# Shaping a minibinder for an eCIS core domain protein

The starting design is a 67-residue minibinder directed at an eCIS core domain-containing protein from Pyrinomonas. Every structure and effect described here comes from computation, not measurement.

Target sequence: MRLARSSHERIERFLREHLHDPDLALPPLCIHTGPLAKLMTRAMRAGGLTLGRHIFISPQLVRRDVDGRWLVPGWLIAHEAIHVLQFERMGWIKLALSYVSTYGREFIRRRSFGAASRRAAYVSVPEERAAYAAMEAFLRWREAERAERIKSR

Starting binder: DEPDFWYRLLEAMSSDTAEKMRRYLERKYGFYDVSDETFFSAAYELVQSGEIDAEDVFFYVSDDDDD

Co-folded model of the target and the binder:
Amino acid sequence: MRLARSSHERIERFLREHLHDPDLALPPLCIHTGPLAKLMTRAMRAGGLTLGRHIFISPQLVRRDVDGRWLVPGWLIAHEAIHVLQFERMGWIKLALSYVSTYGREFIRRRSFGAASRRAAYVSVPEERAAYAAMEAFLRWREAERAERIKSR
Amino acid sequence: DEPDFWYRLLEAMSSDTAEKMRRYLERKYGFYDVSDETFFSAAYELVQSGEIDAEDVFFYVSDDDDD
Repeated sequence: MRLARSSHERIERFLREHLHDPDLALPPLCIHTGPLAKLMTRAMRAGGLTLGRHIFISPQLVRRDVDGRWLVPGWLIAHEAIHVLQFERMGWIKLALSYVSTYGREFIRRRSFGAASRRAAYVSVPEERAAYAAMEAFLRWREAERAERIKSR
Repeated sequence: DEPDFWYRLLEAMSSDTAEKMRRYLERKYGFYDVSDETFFSAAYELVQSGEIDAEDVFFYVSDDDDD
């Protein structure tokens, strides 16, 4: 499945503004919500995850619209789209090294592999921090657009 | 760490949409244990009731383009 054209254009516009890159071109996103996505999101204990241009979303985070089209969380797509751009910019190797080096540093500093240390490592990953920042920024961006439309009435 | 993210996000959303989300989460879940699923459910239910616009919080996924 893919984002509808209007939704793709909206997230691309947001990313251009958020990243200050007016020439940014968001590649086509391949969205998966089936049994494999359920398995992967359960295994990773996450609502969504990204591999290249493939976004896997927990089936519990999607619903059908009255027109039979699937609704997905815009904030989650904003988060995962940052990861798509990171894959394109850095490639798999550099991205993996950033995660490994961050986790290694945190485990050494904390002298532990426990859940608290794994969480601390995860939130310290620069690529995850960027994706969470985009998630929050997307909701503010939509609020600002709505407020402007109401004011212009 | 993580439990404060959703509350911080809602506080940053000082609009009519955020207030409706906050009231729904408080009423339905007691504003405790907010997660991806509860946040999504609140947004979805408010869209279904007509309280908020789907385009404000959701994207559409389709095999067909809108063209």

The binder sits on three patches. Its first helix lies against target Y132, M135, E136 and L139, and its third covers target Q60 to R63, P73 and W75. Binder residues 57 to 62 extend along the target, forming backbone hydrogen bonds with R2, A4, W70, V72 and G74.

Each step adds mutations to the template, the best design so far, and is compared with it.

## Step 1: A12F, F40I, F59M

Binder A12 grazes target E136 and R140, F40 covers the patch around target P73 and W75, and strand residue F59 fills a pocket including target I11, I77 and F138. With all three mutated, the design scores level with the template and is set aside.

F12 packs against target E136, L139 and R140, I40 loses target V62, and M59 trades target R10 for L3. Gains and losses may cancel.

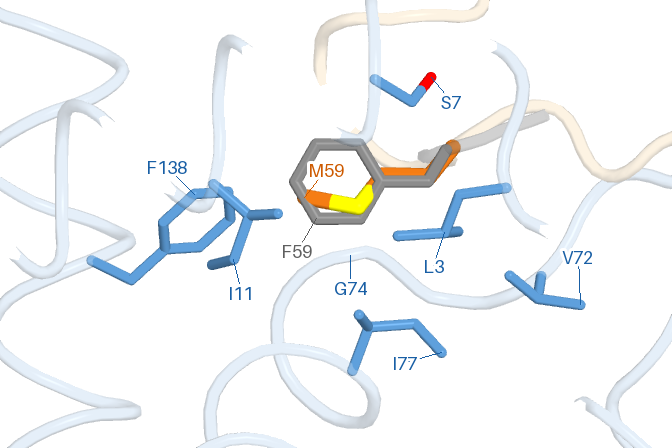
F59M among target L3, I11, I77 and F138, with the old side chain gray, the new one orange and target residues blue. In every panel, a dashed line is a polar contact in that particular model; only those that persist from model to model count as bonds in the text.

## Step 2: D1M, D66Q, D67N

At the binder's ends, D1 brushes target R119 and V123, D66 has no regular partner, and D67 pairs with target R5. The calculation is indifferent to these mutations, so the template stays.

Binder M1 reaches target Y132, while Q66 and N67 find no lasting contact. The lost salt bridge, probably exposed and mobile, seems to matter little.

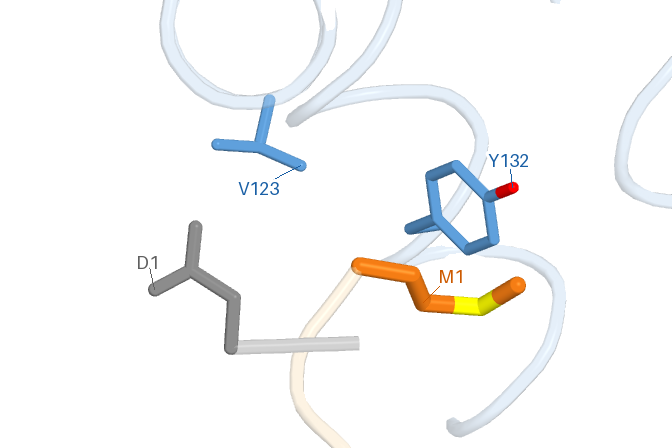
D1M near target V123 and Y132, with the old binder laid onto the new pose.

## Step 3: M13L, F58L

Binder M13, just after the first helix, touches target L139, and strand residue F58 lies over target L71, V72 and P73. The double mutation is computed to be favorable and becomes the template.

L13 adds target R140, while L58 keeps only target L71. Binder D53 also gains a salt bridge to target R142. An aromatic ring appears unnecessary at 58, though neither leucine can be credited alone.

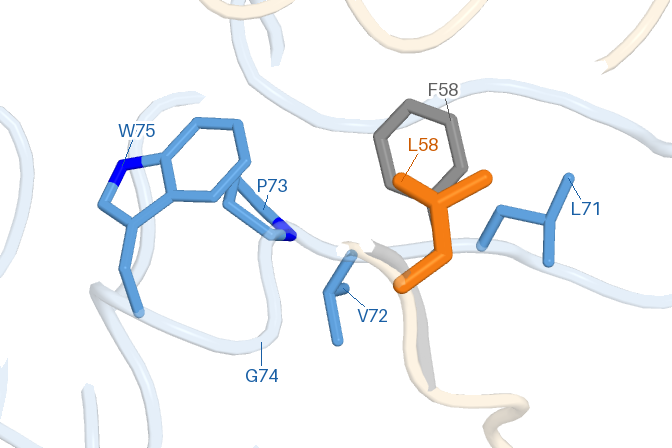
F58L beside target L71, V72 and P73.

## Step 4: F39D, Y44F

In the binder's third helix, F39 rests on target W75. Y44 lies against target R63 and L71 and hydrogen-bonds to the R64 backbone. The variant scores far below the template and is dropped.

No reliable binding arrangement emerges. Aspartate is short and charged, a poor partner for a tryptophan ring, making F39D a plausible cause, although Y44F also removes a hydrogen-bonding hydroxyl.

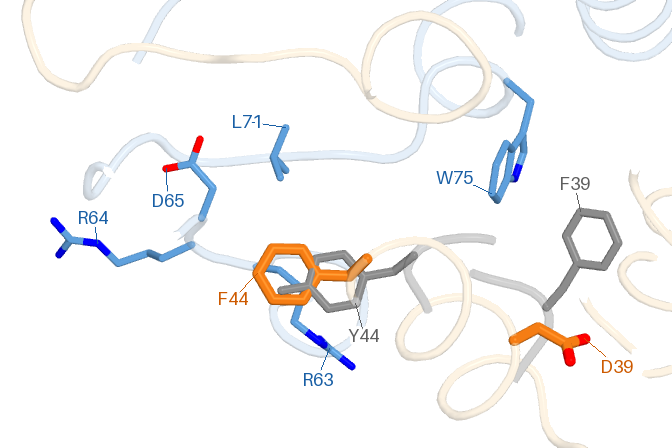
Y44F and F39D with target R63, R64, L71 and W75.

## Step 5: E37R, F40I

Binder E37 touches target Q60, and its helix neighbor F40 spans target L61, V62, R63, V72, P73 and W75. This pair is disfavored by the calculation and is not kept.

R37 still meets target Q60, but I40 loses target V62 and V72. Isoleucine may cover this broad patch less well, a cost possibly masked in step 1. The added positive charge near target arginines could also contribute.

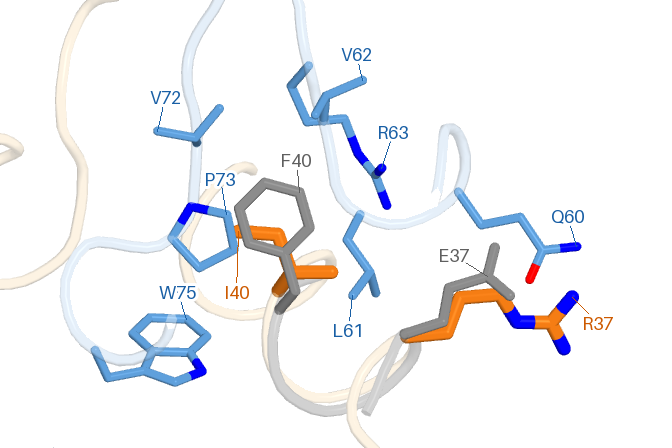
F40I and E37R beside target Q60, V62, V72 and W75.

## Step 6: A12L, D36Q, F39M, F59M

Binder A12 skims target E136, D36 touches target L61, F39 leans on target W75, and F59 occupies the I11, I77 and F138 pocket of the target. The result is expected to be a stronger binder, and all four mutations carry forward.

L12 packs against target E136 and R140. Q36 adds packing and a hydrogen bond with target W75, which M39 still touches, and M59 again reaches target L3. Fuller coverage may explain the gain, but M59 brought no net improvement in step 1's combination.

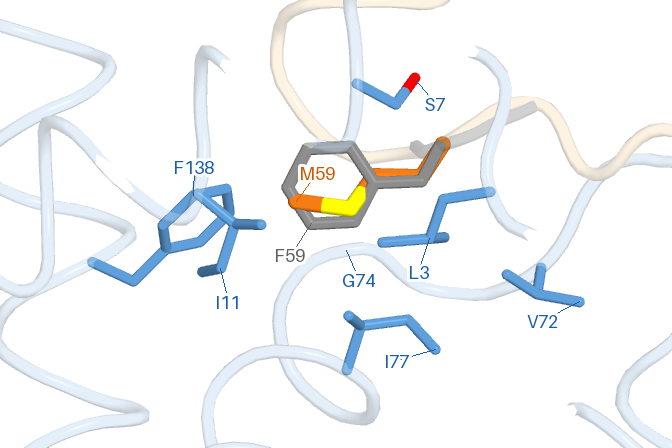
F59M with target L3, S7, I11, I77 and F138.

## Step 7: L12K, E37Y, Y60F

Binder L12 lies on target E136 and R140, E37 hardly reaches target Q60 and L61, and strand residue Y60 meets target D65, R69 and L71. These mutations are computed to be neutral, leaving the template unchanged.

K12 swaps packing for a salt bridge to target E136, and Y37 settles on target Q60 and L61. F60 loses target D65 but retains its backbone bond to target A4, so the hydroxyl looks dispensable.

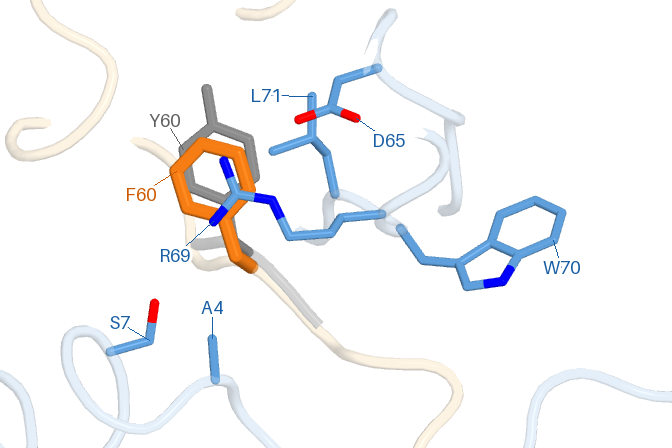
Y60F near target A4, D65, R69 and L71.

## Step 8: L9K, M59K

Binder L9, in the first helix, packs against target M135, E136 and L139, while M59 fills the pocket beside target I77 and F138. With two lysines, the design is expected to be a much weaker binder and is discarded.

The complex cannot be modelled with confidence. Burying a charge costs it its surrounding water, and either of these largely nonpolar sites could impose that penalty.

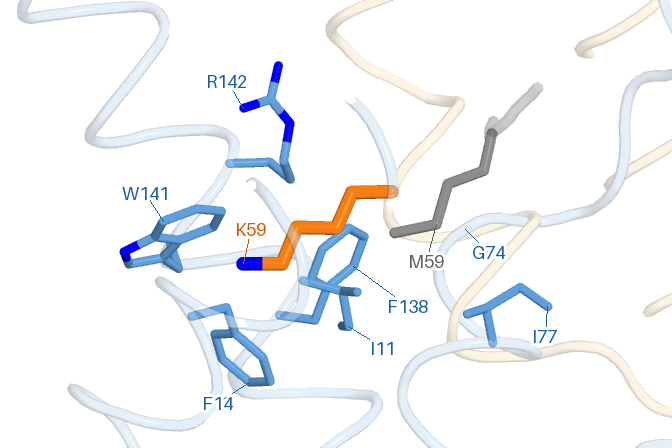
M59K near target I11, I77 and F138, with the variant laid onto the earlier design's pose.

## Step 9: E55Q, V57N, M59H, Y60E

Binder E55 forms a salt bridge with target R10. Along the strand region, V57, M59 and Y60 make backbone bonds to target G74, V72 and A4, respectively, with M59 in the pocket. The calculation strongly disfavors the set, and the template holds.

The binder's placement becomes uncertain. Backbone bonds remain chemically possible, so the likelier problem is losing the nonpolar side chains that support them.

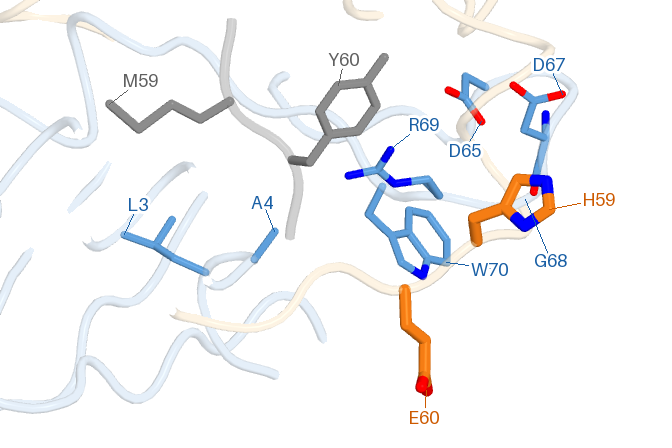
M59H and Y60E near target L3, A4 and R69, with the variant laid onto the earlier design's pose.

## Step 10: F40Q, Y44N, D65I

Binder F40 anchors the third helix around target P73, Y44 covers target R63, R64 and L71, and tail residue D65 grazes target M1. The combination is computed to be highly unfavorable and is dropped.

Q40 retains only target L61, P73 and W75, and N44 only target R63. I65 finds target R2, which probably cannot offset the helix's lost packing.

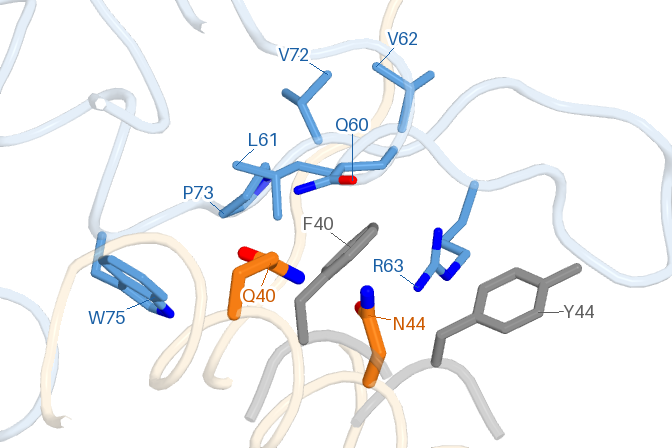
F40Q and Y44N against target L61, R63, P73 and W75.

## Step 11: Q36D, M59F

These mutations restore two starting residues. Binder Q36 touches target L61 and W75, and M59 extends through the pocket to target L3. The variant scores below the template, so both stay as they were.

D36 hydrogen-bonds to target W75 but no longer packs against it, and F59 trades target L3 for R10. At least one of Q36 and M59 therefore appears to help, perhaps through longer, more flexible reach.

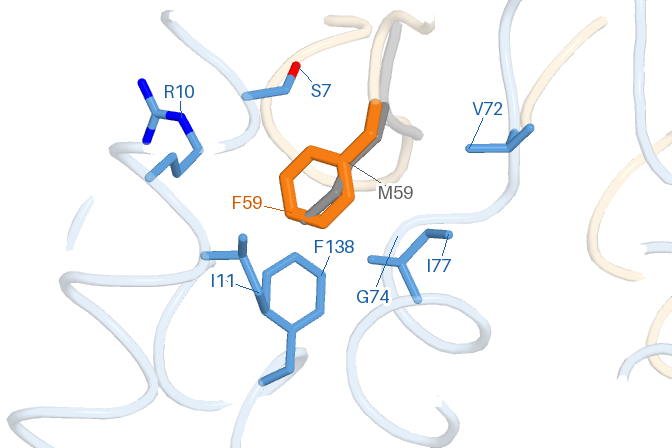
M59F among target R10, I11, I77 and F138.

## Step 12: S14P, S41W, Y44V

Binder loop residue S14 makes a backbone hydrogen bond with target E143. In the third helix, S41 just reaches target R63, and Y44 covers target R63, R64 and L71. The calculation favors this trio, which becomes the template.

P14 packs against target R142, E143 and R146. W41 lies on target Q60 and R63 and hydrogen-bonds to the Q60 backbone, while V44 keeps target R63 and L71. New packing may outweigh the lost bonds. Tyrosine proves replaceable here, pointing toward F39D as step 4's problem.

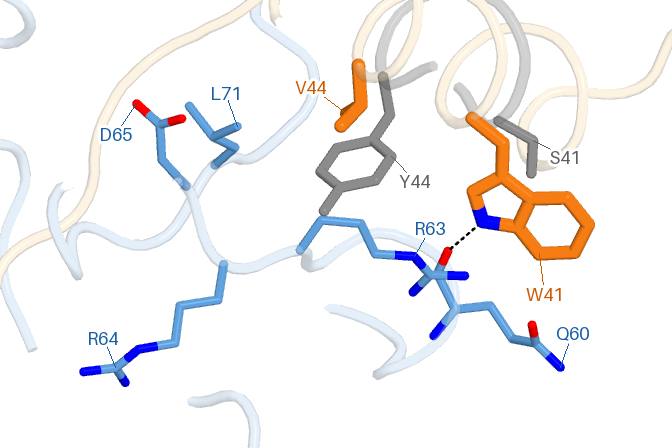
Y44V and S41W beside target Q60, R63 and L71.

## Step 13: W41Q, S62E

Binder W41 contacts target Q60 and R63, and S62, at the strand's end, pairs with the backbone of target R2. The variant scores about the same as the template and is not adopted.

Q41 hydrogen-bonds to target R63, and E62 keeps the pairing while adding target A4 and R69. Either tryptophan is inessential or the glutamate compensates.

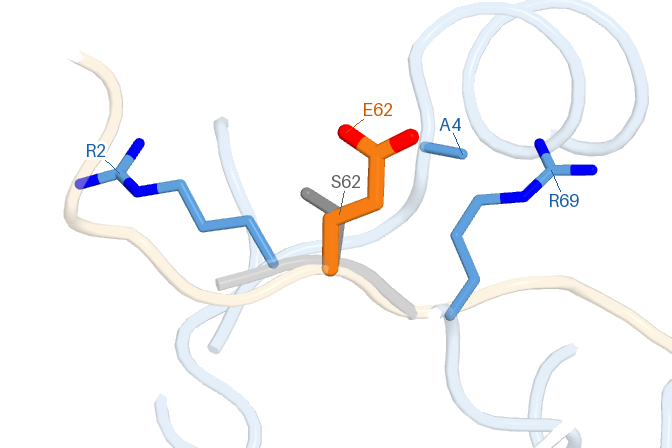
S62E with target R2, A4 and R69.

## Step 14: E2K, T17D, Q36M, V61N

Binder E2 has no consistent partner, T17 brushes target R146, and Q36 contacts target L61 and W75. Strand residue V61 nestles against target M1, I31 and V72. This design is expected to be a far weaker binder and is set aside.

No dependable complex is predicted. V61N is a natural suspect, since asparagine is polar and forms strands less readily than valine, but the other mutations may share responsibility.

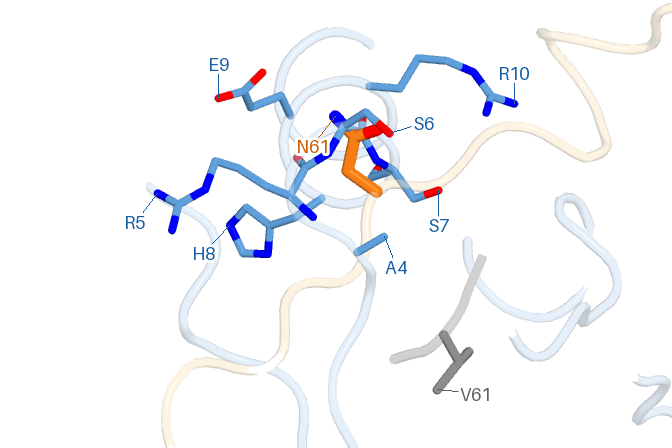
V61N near target A4, R5 and S7, with the variant laid onto the earlier design's pose.

## Step 15: L9M, S15P

Binder L9 sits on target M135, E136 and L139, and S15, opening the second helix, scarcely touches target E143. The pair scores above the template and replaces it.

M9 keeps the same partners, P15 has no regular contact, and binder F5 regains target M135, while binder P14 loses target E143 and R146. The contacts do not clearly explain the gain, though proline may steady the helix's start.

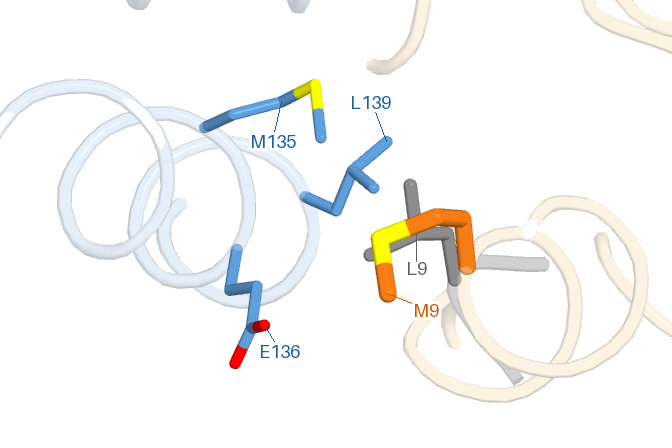
L9M against target M135, E136 and L139.

## Step 16: E55A, S62G

Binder E55 contacts target R10 and forms a salt bridge with target R149, while S62 pairs with target R2. Trimming both side chains is computed to make little difference, and the template remains.

A55 loses the salt bridge, but both backbone bonds, to target R10 and R2, survive. These positions seem to work mainly through the backbone.

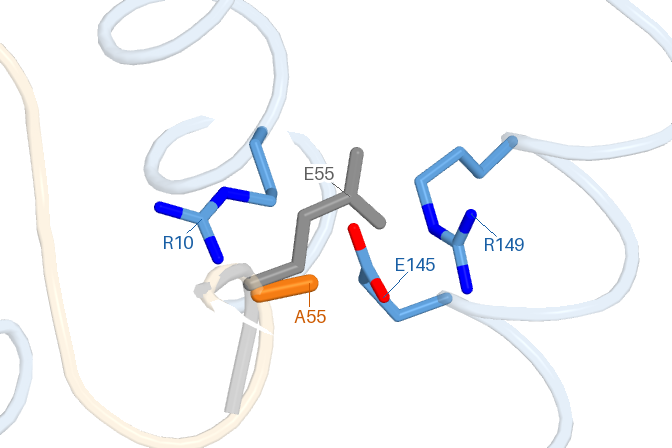
E55A with target R10, E145 and R149.

## Step 17: F31D, E55A

Binder loop residue F31 has no lasting target contact, and E55 again starts beside target R10 and R149. The calculation neither favors nor disfavors the pair, so neither is kept.

D31 remains free of steady contacts, and A55 retains only its backbone bond to target R10. The salt bridge again looks expendable.

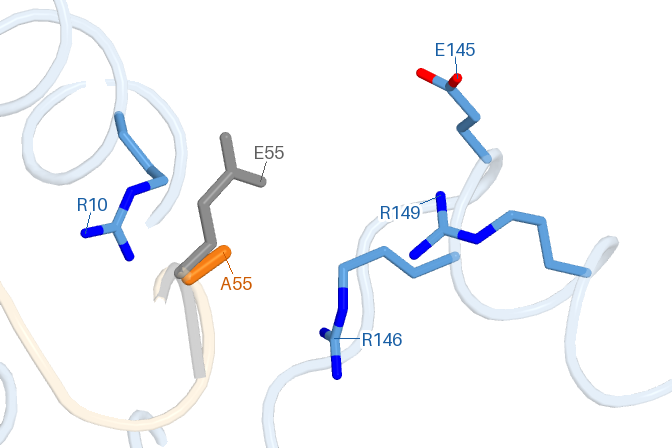
E55A near target R10, R146 and R149.

## The resulting design

The best design comes from step 15 and carries L9M, A12L, M13L, S14P, S15P, D36Q, F39M, S41W, Y44V, F58L and F59M. It scores far above the start, with a confidently predicted interface.

Final binder: DEPDFWYRMLELLPPDTAEKMRRYLERKYGFYDVSQETMFWAAVELVQSGEIDAEDVLMYVSDDDDD

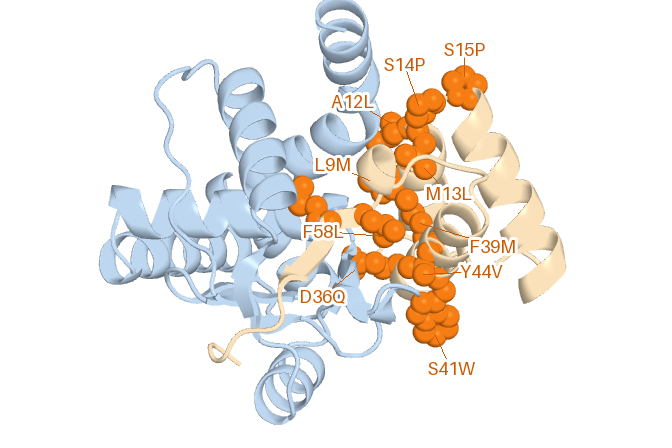
The whole final complex, with the target pale blue, the binder pale orange and side chains that differ from the start as orange spheres.

## What this target wants

The predictions favor a binder strand paired with the target's backbone and supported by nonpolar side chains: methionine or phenylalanine at 59, an aromatic ring at 60 and valine at 61. Around target W75 and P73, they favor binder F40, flanked by nonpolar residues at 39 and 44 and glutamine at 36. Against target M135 to R140, they favor methionine or leucine at binder positions 9 and 13, with more latitude at 12. Prolines at 14 and 15 each accompany a computed gain.

The salt bridges from binder positions 55 and 67 appear optional. What the predictions warn against is charged or polar replacement at binder positions 9, 39, 40, 44, 59 and 61. Because mutations come in groups, that pattern is firmer than the verdict on any single residue.